The target is a nuclear transport factor 2 family protein from Alphaproteobacteria, possibly a single domain of it. The starting design, an 85-residue minibinder, has no reliable modelled placement against it.

Target sequence: MSAAALEALQEAERAFNAAMVSNDPTRIACTTQDWVLVTPERGPIPAQAILSAIGSGVLSHDTMTKTTHHVHLLGNVATVTGRGQNTGMFRGEPISADEWITGRVTGGGAY

Starting design: MDFTIDVQLSWNKEKTKILSEYLYYDEEYGIEVYIIEYEFKDDNGDIEYSFIIFDENGNFYWYRTDDEDDLKEKLKEVIEEIKNQ

Predicted structure:
């Protein structure tokens, strides 16, 4: 994988994290394409549920970072695994997470 | 090159252990998928087994069970389904 391709993948994830910290559902949606969050506990969660929680103020993020560890290319799709850390609020209670995050990142936009 | 996020899998490092992570390629059927198998410890301390498969067409397949043999059998079934699409 080229250095330019790796940088583009990491930039896409940084843009997503920045959008999450903005707590603006429209900005978040602009960094995604039918985004799905899969958790071990609940399996697939459609983006609309998360965006609704953020839009209503039930969920917010103060910080969100990811350090890349592994990248695998699969045609126009990349899986990017790394350490993700975030902080925020959920239902008025502070939350924090320190997780392994595997993101699937798809190319093909007009950007 | 422009990229967007379409699926994220989040691993709680204290409750999740990755069992395997690999590319599966079948030249005869022309498929290539990325497979992650993992276990998850629930709040009662019980172990669940899971996989997620990402394909090159933007699909993903997820399954969870409390029986490790069931996971292996289901994984084979899903791979066969992908081959026949």
């Amino acid at each position: 994988m080229s250095a330019a391709a790796l940088e583009a993948l990491q930039e896409a994830e940084r843009a997503f994290n920045a959008a999450m910290v903005s707590n603006d559902p429209t900005r978040i949606a602009c960094t995604t394409q039918d985004w799905v969050l899969v958790t071990p506990e609940r399996g697939p969660i459609p983006a609309q549920a998360i965006l609704s929680a953020i839009g209503s103020g039930v969920l917010s993020h103060d910080t969100m970072t990811k350090t890349t560890h592994h990248v695998h290319l699969l045609g126009n799709v990349a899986t990017v695994t790394g350490r993700g850390q975030n902080t925020g609020m959920f239902r008025g209670e502070p939350i924090s997470a320190d997780e392994w995050i595997t993101g699937r990142v798809t190319g093909g936009g007009a950007y | 090159m422009d990229f967007t996020i379409d699926v994220q899998l989040s691993w709680n490092k204290e409750k999740t252990k990755i069992l395997s992570e690999y590319l599966y390629y079948d030249e005869e059927y022309g498929i290539e998928v990325y497979i992650i198998e993992y276990e998850f410890k629930d709040d009662n301390g019980d172990i669940e087994y899971s996989f997620i498969i990402f394909d090159e067409n933007g699909n993903f397949y997820w399954y969870r069970t409390d029986d490790e043999d069931d996971l292996k059998e289901k994984l084979k079934e899903v791979i066969e389904e992908i081959k026949n699409q």

All structures and changes in binding described here are computed from predicted interfaces, with nothing measured. Edits always refer to binder residues.

## Candidate 1

I5V+W11M is strongly favored by the calculation and becomes the working design. The binder now has a defined position, anchored along its first strand. V5 lies against target E13 and F16, while M11 touches target P40 and W100 and pairs backbones with the latter. Flexible methionine may fit where tryptophan is too bulky, though the edits arrive together.

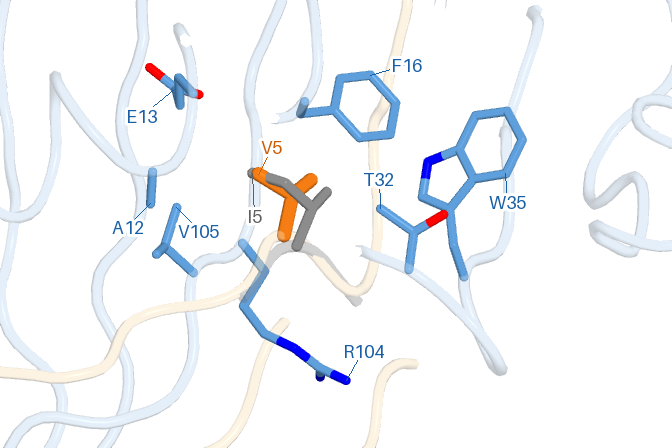
I5V near target E13 and F16, with the old side chain gray, the new one orange and target residues blue. In every panel, a dashed line is a polar contact in that particular model; only those that persist from model to model count as bonds in the text.

## Candidate 2

V5I+N59D ranks about level, so the working design stands. I5 keeps target E13 and F16 and adds backbone hydrogen bonds to T31 and Q33. D59, in strand 5, retains its backbone bond to target R104. Since isoleucine is tolerated here, W11M probably accounts for the earlier gain.

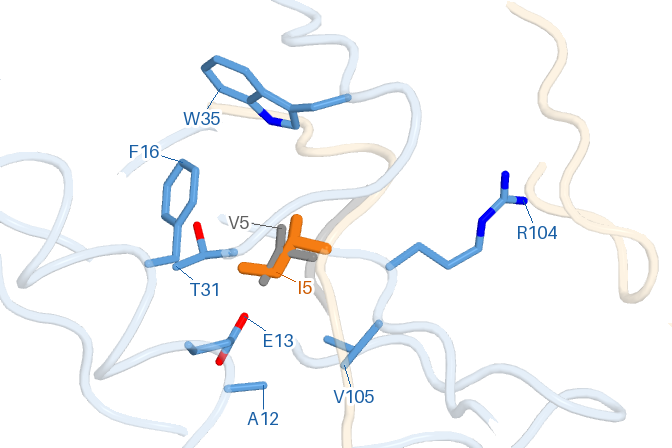
V5I beside target E13, F16 and T31.

## Candidate 3

D6W+R64V is predicted to bind much worse. W6 preserves the first strand's backbone pairing but gives up aspartate's salt bridge to target R104 and hydrogen bond to T106. In strand 5, valine cannot replace arginine's hydrogen bonds to the backbone of target P40 and E41. Either polar loss could be responsible.

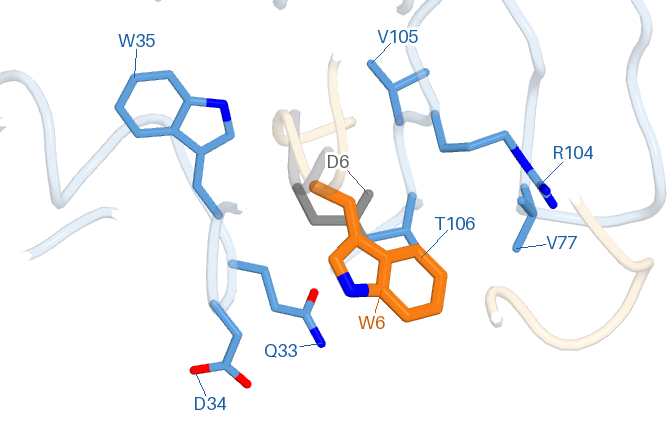
D6W with target R104 and T106.

## Candidate 4

With L9F+M11Y, the modelled interaction gets weaker. Both first-strand positions keep their partners, and F9 reaches beyond target V38 to P40. However, binder Q8 loses target L37, and binder K13 loses its backbone bond to target D98. The rings may be nudging the strand out of place.

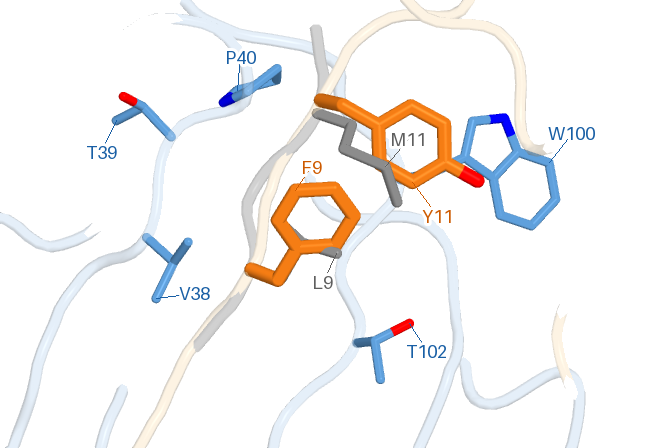
L9F and M11Y among target V38, P40 and W100.

## Candidate 5

T4K+W62Y ranks higher and is carried forward. T4 offered only a backbone bond to target T106. Lysine keeps it, lays its long chain along target T31 and T32, and hydrogen-bonds to the backbone of C30. Neighboring binder V5 gains backbone bonds too. Y62, in strand 5, covers target V38, G43 and P44 as tryptophan did, so the contacts point toward lysine without isolating it.

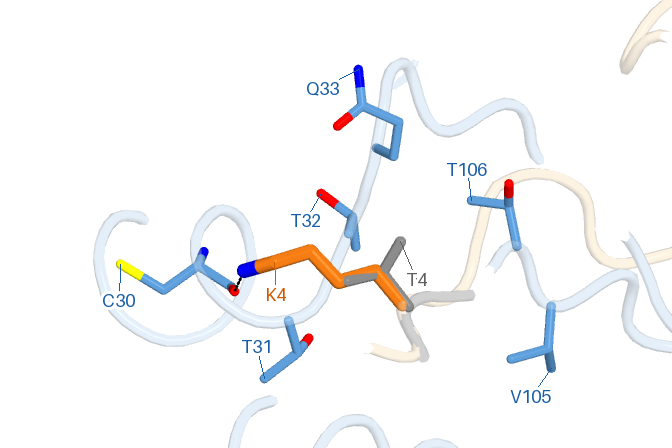
T4K alongside target C30, T31 and T32.

## Candidate 6

V33L+F40V, both in strand 3, is computed to be highly unfavorable. Position 33 only grazes target L74 with either side chain. F40 spanned target P40 and E41, whereas valine reaches just the proline, which binder M11 also loses. Reduced cover over this target loop is the likelier cause.

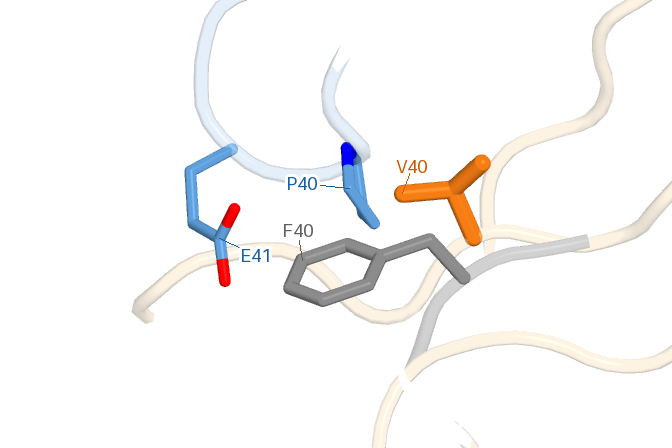
F40V facing target P40 and E41.

## Candidate 7

M1H+L9F is disfavored by the calculation. The binder's first residue trades target A8 for A110. F9 again adds target P40, and again binder Q8 loses target L37, while the salt bridge from binder K13 to target D98 disappears. The repetition suggests that a ring at position 9 disturbs its neighbors.

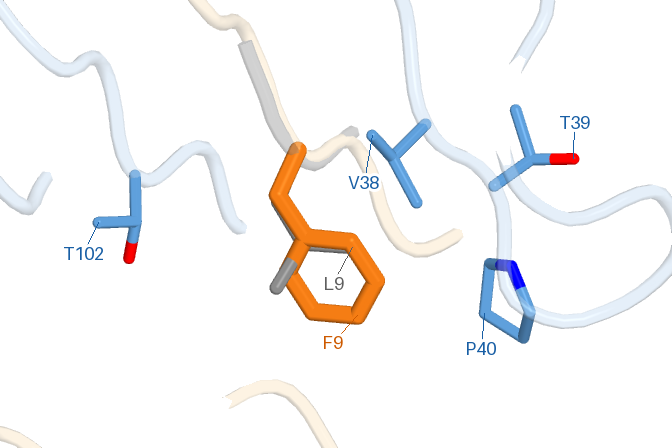
L9F next to target V38 and P40.

## Candidate 8

N12R+Y34T is predicted to bind worse. In strand 1, arginine reaches target A97, where asparagine made only glancing contacts. In strand 3, Y34 hydrogen-bonded to target H70 and rested against H72 and T79, and threonine keeps only T79. It is probably too short to serve the histidines.

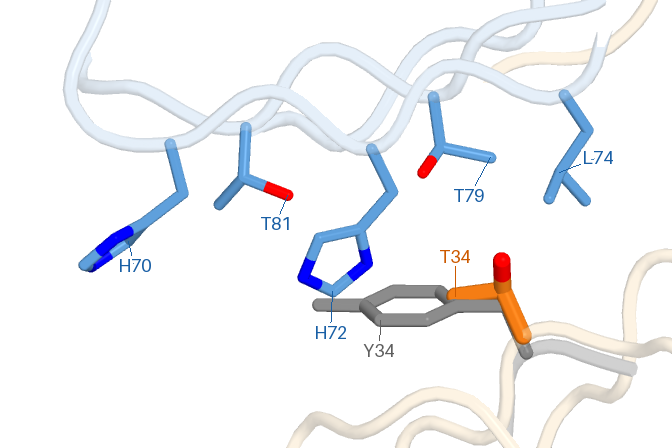
Y34T with target H70, H72 and T79.

## Candidate 9

K13R+F54Y ranks far lower. In the loop after strand 1, arginine retains the salt bridge to target D98 but now presses against the similarly charged R83. Y54, in strand 4, keeps target T79 and R104 and adds a hydrogen bond to the backbone of T102. Binder E21 and Y34 both lose their bonds to target H70, so charge repulsion or displacement by the hydroxyl could outweigh that addition.

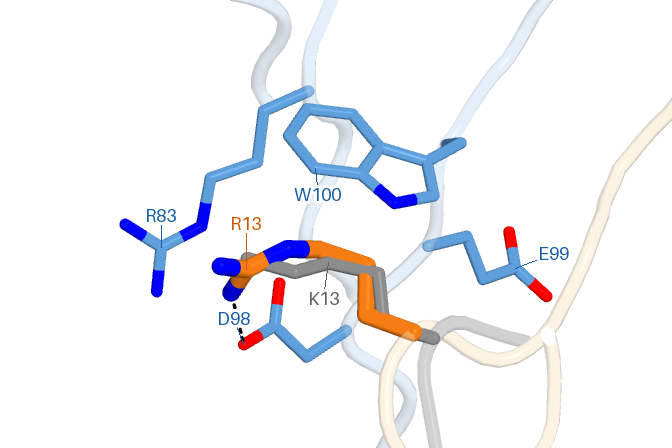
K13R near target R83 and D98.

## Candidate 10

V33E+N59Q leaves predicted binding essentially unchanged and is not kept. E33 skims target L74 as valine did. Q59 still bonds to target R104 through its own backbone, which may explain why asparagine, aspartate and glutamine all seem acceptable here.

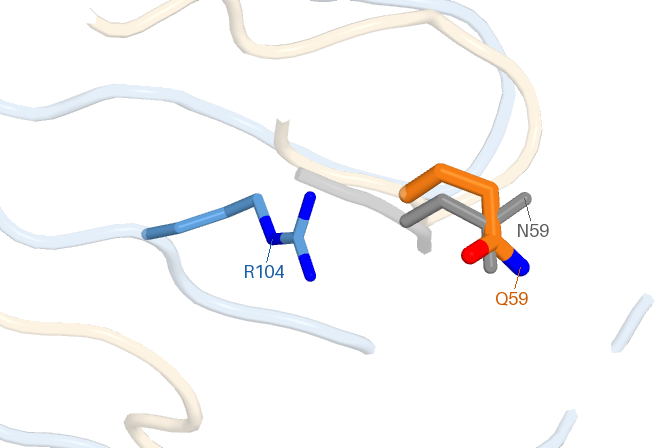
N59Q beside target R104.

## Candidate 11

The modelled interaction gets much weaker with L9M+E56A. Methionine extends from target V38 to T39 and P40, and loop residue 56 still touches target L74 as alanine. As with F9, binder Q8 loses target L37, hinting that extra reach at position 9 shifts the strand. The contacts do not clearly explain so large a drop.

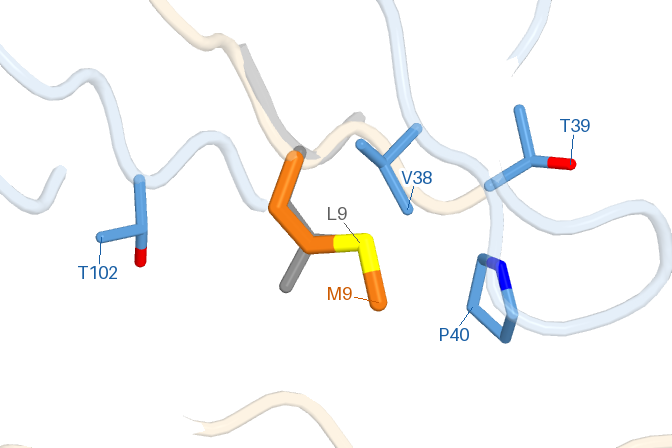
L9M along target V38, T39 and P40.

## Candidate 12

F3T+V33M is computed to be roughly neutral, and the working design stays. Near the binder's N-terminus, F3 touched target A8, L9 and V105 through G107, while threonine meets only A12. M33 remains at the fringe of target L74. The phenylalanine's broad contact apparently contributes little.

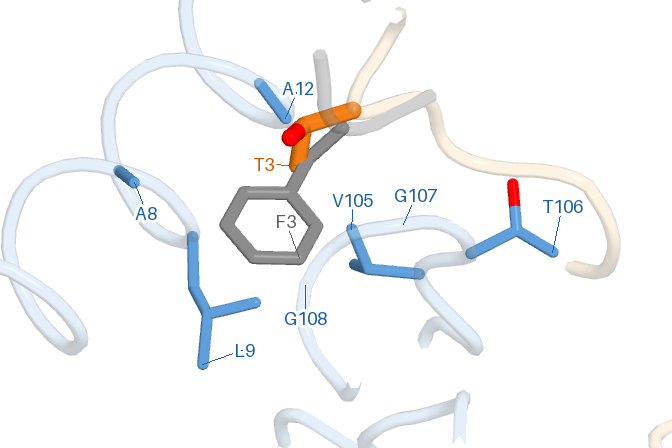
F3T among target A8, L9, A12 and V105.

## Candidate 13

D6Q+D55F ranks lower. Neutral glutamine keeps the backbone pairing with target V36 and R104 but loses the salt bridge and the packing against Q33, R104 and T106. F55, in strand 4, gains a backbone bond to target R104 where aspartate was only marginally involved. The missing charge at position 6 is a plausible cause.

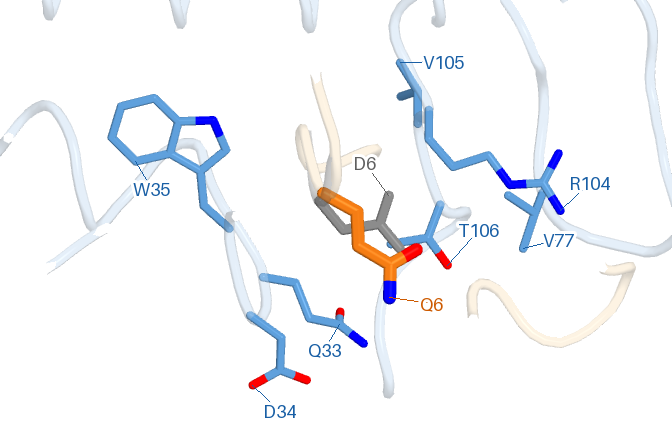
D6Q with target Q33, R104 and T106.

## Candidate 14

Y34L+E56Q is computed to be unfavorable. Leucine maintains contact with target H72 and T79 but cannot hydrogen-bond to H70, and Q56 still meets target L74. Both replacements for Y34 lose that bond, suggesting that tyrosine's hydroxyl matters along with its reach.

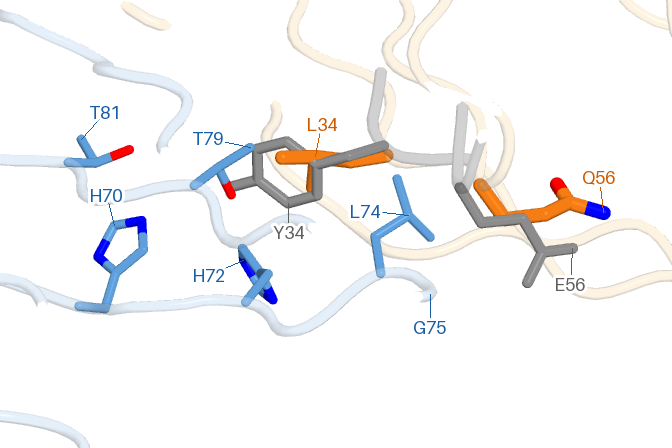
Y34L and E56Q near target H70, H72 and L74.

## Candidate 15

K13R+F54Q is strongly disfavored. R13 again crowds target R83, while Q54 holds target R104 but lets go of T79. Binder M11 also loses target W100. Both candidates carrying R13 also alter F54, so the cost of arginine cannot be separated from that of replacing the phenylalanine.

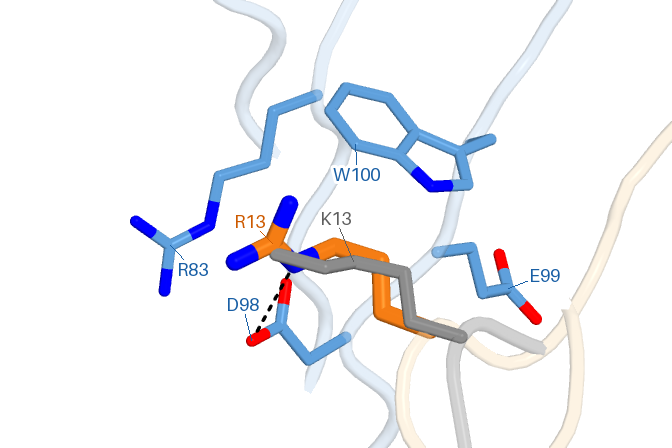
K13R among target R83, D98 and W100.

## Candidate 16

D6R+F54W is predicted to bind far worse. R6 replaces the salt bridge with a like charge beside target R104. W54 loses target T79, and binder E21 and Y34 both release target H70. Charge reversal and an oversized ring are each credible explanations.

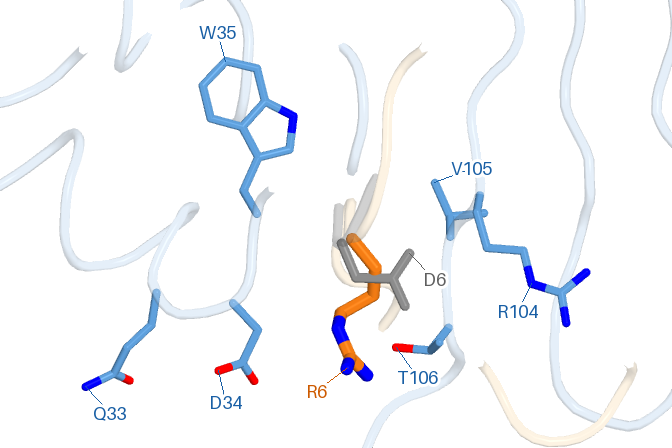
D6R next to target R104 and T106.

## Candidate 17

K4T+M11F ranks much lower. Threonine surrenders lysine's contacts with target C30, T31 and T32, and the extra backbone bonds of binder V5 vanish. F11 keeps methionine's partners, target P40 and W100. The drop looks larger than reversing K4 alone would suggest, consistent with aromatics fitting poorly at position 11.

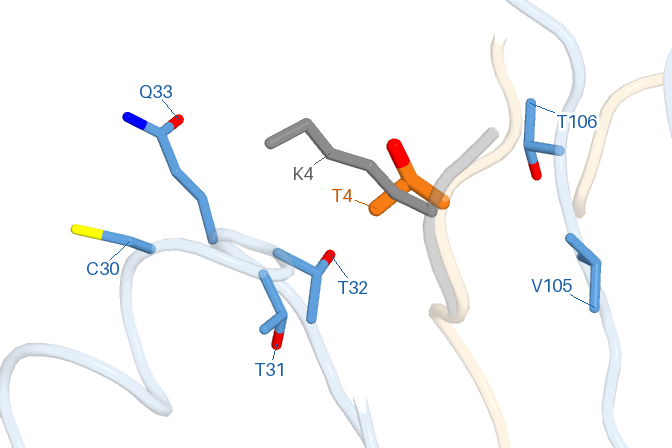
K4T with target C30, T31 and T32.

## Candidate 18

Q8I+F54D is heavily disfavored, and the binder no longer has a dependable modelled position. Q8, in strand 1, paired backbones with target V36 and V38 and nestled against L37 and I101, while F54 covered target T79 and R104. A branched side chain might disrupt that pairing, or aspartate might suit the packing site poorly, but there are no new contacts to tell us which.

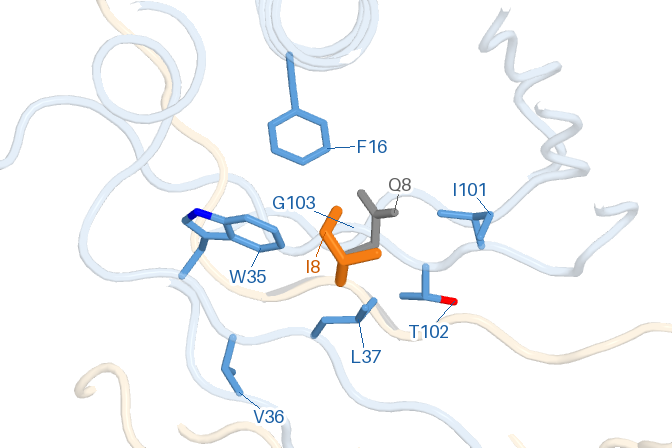
Q8I among target V36, L37 and I101.

## What the target wants

The best design overall is candidate 5, which carries T4K+I5V+W11M+W62Y. It has a confidently modelled interface and is predicted to bind far better than the start.

Final design: MDFKVDVQLSMNKEKTKILSEYLYYDEEYGIEVYIIEYEFKDDNGDIEYSFIIFDENGNFYYYRTDDEDDLKEKLKEVIEEIKNQ

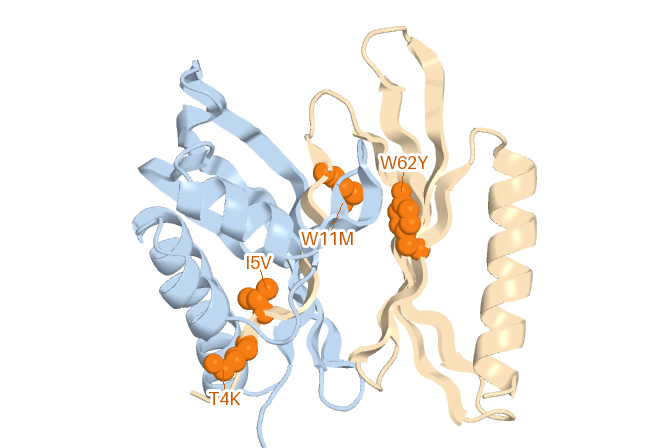
The final complex, with the target pale blue, the binder pale orange and side chains that differ from the start as orange spheres.

The predictions favor a first binder strand that pairs backbones on both sides, with target V36 and V38 along one edge and W100 through T106 along the other. On that strand they favor lysine at 4 to reach target C30 through T32, valine or isoleucine at 5, and aspartate at 6 opposite target R104. Glutamine at 8, leucine at 9 and flexible methionine at 11 complete it, with K13 bridging to target D98.

Across the rest of the binder's sheet, the preferred set is Y34 for target H70, F40 and R64 for the target's P40–E41 loop, F54 for target T79 and R104, and Y62 over target V38, G43 and P44. Binder positions 3, 33 and 59 appear permissive.

The calculations argue against aromatics at 9 or 11, removing the negative charge at 6, arginine at 13, shrinking 34 or 40, and replacing F54. Because every candidate pairs two edits, these individual preferences remain inferences. Added contacts often accompany a lower rank, so preserving the strand pairing and its polar partners looks more useful than adding bulk.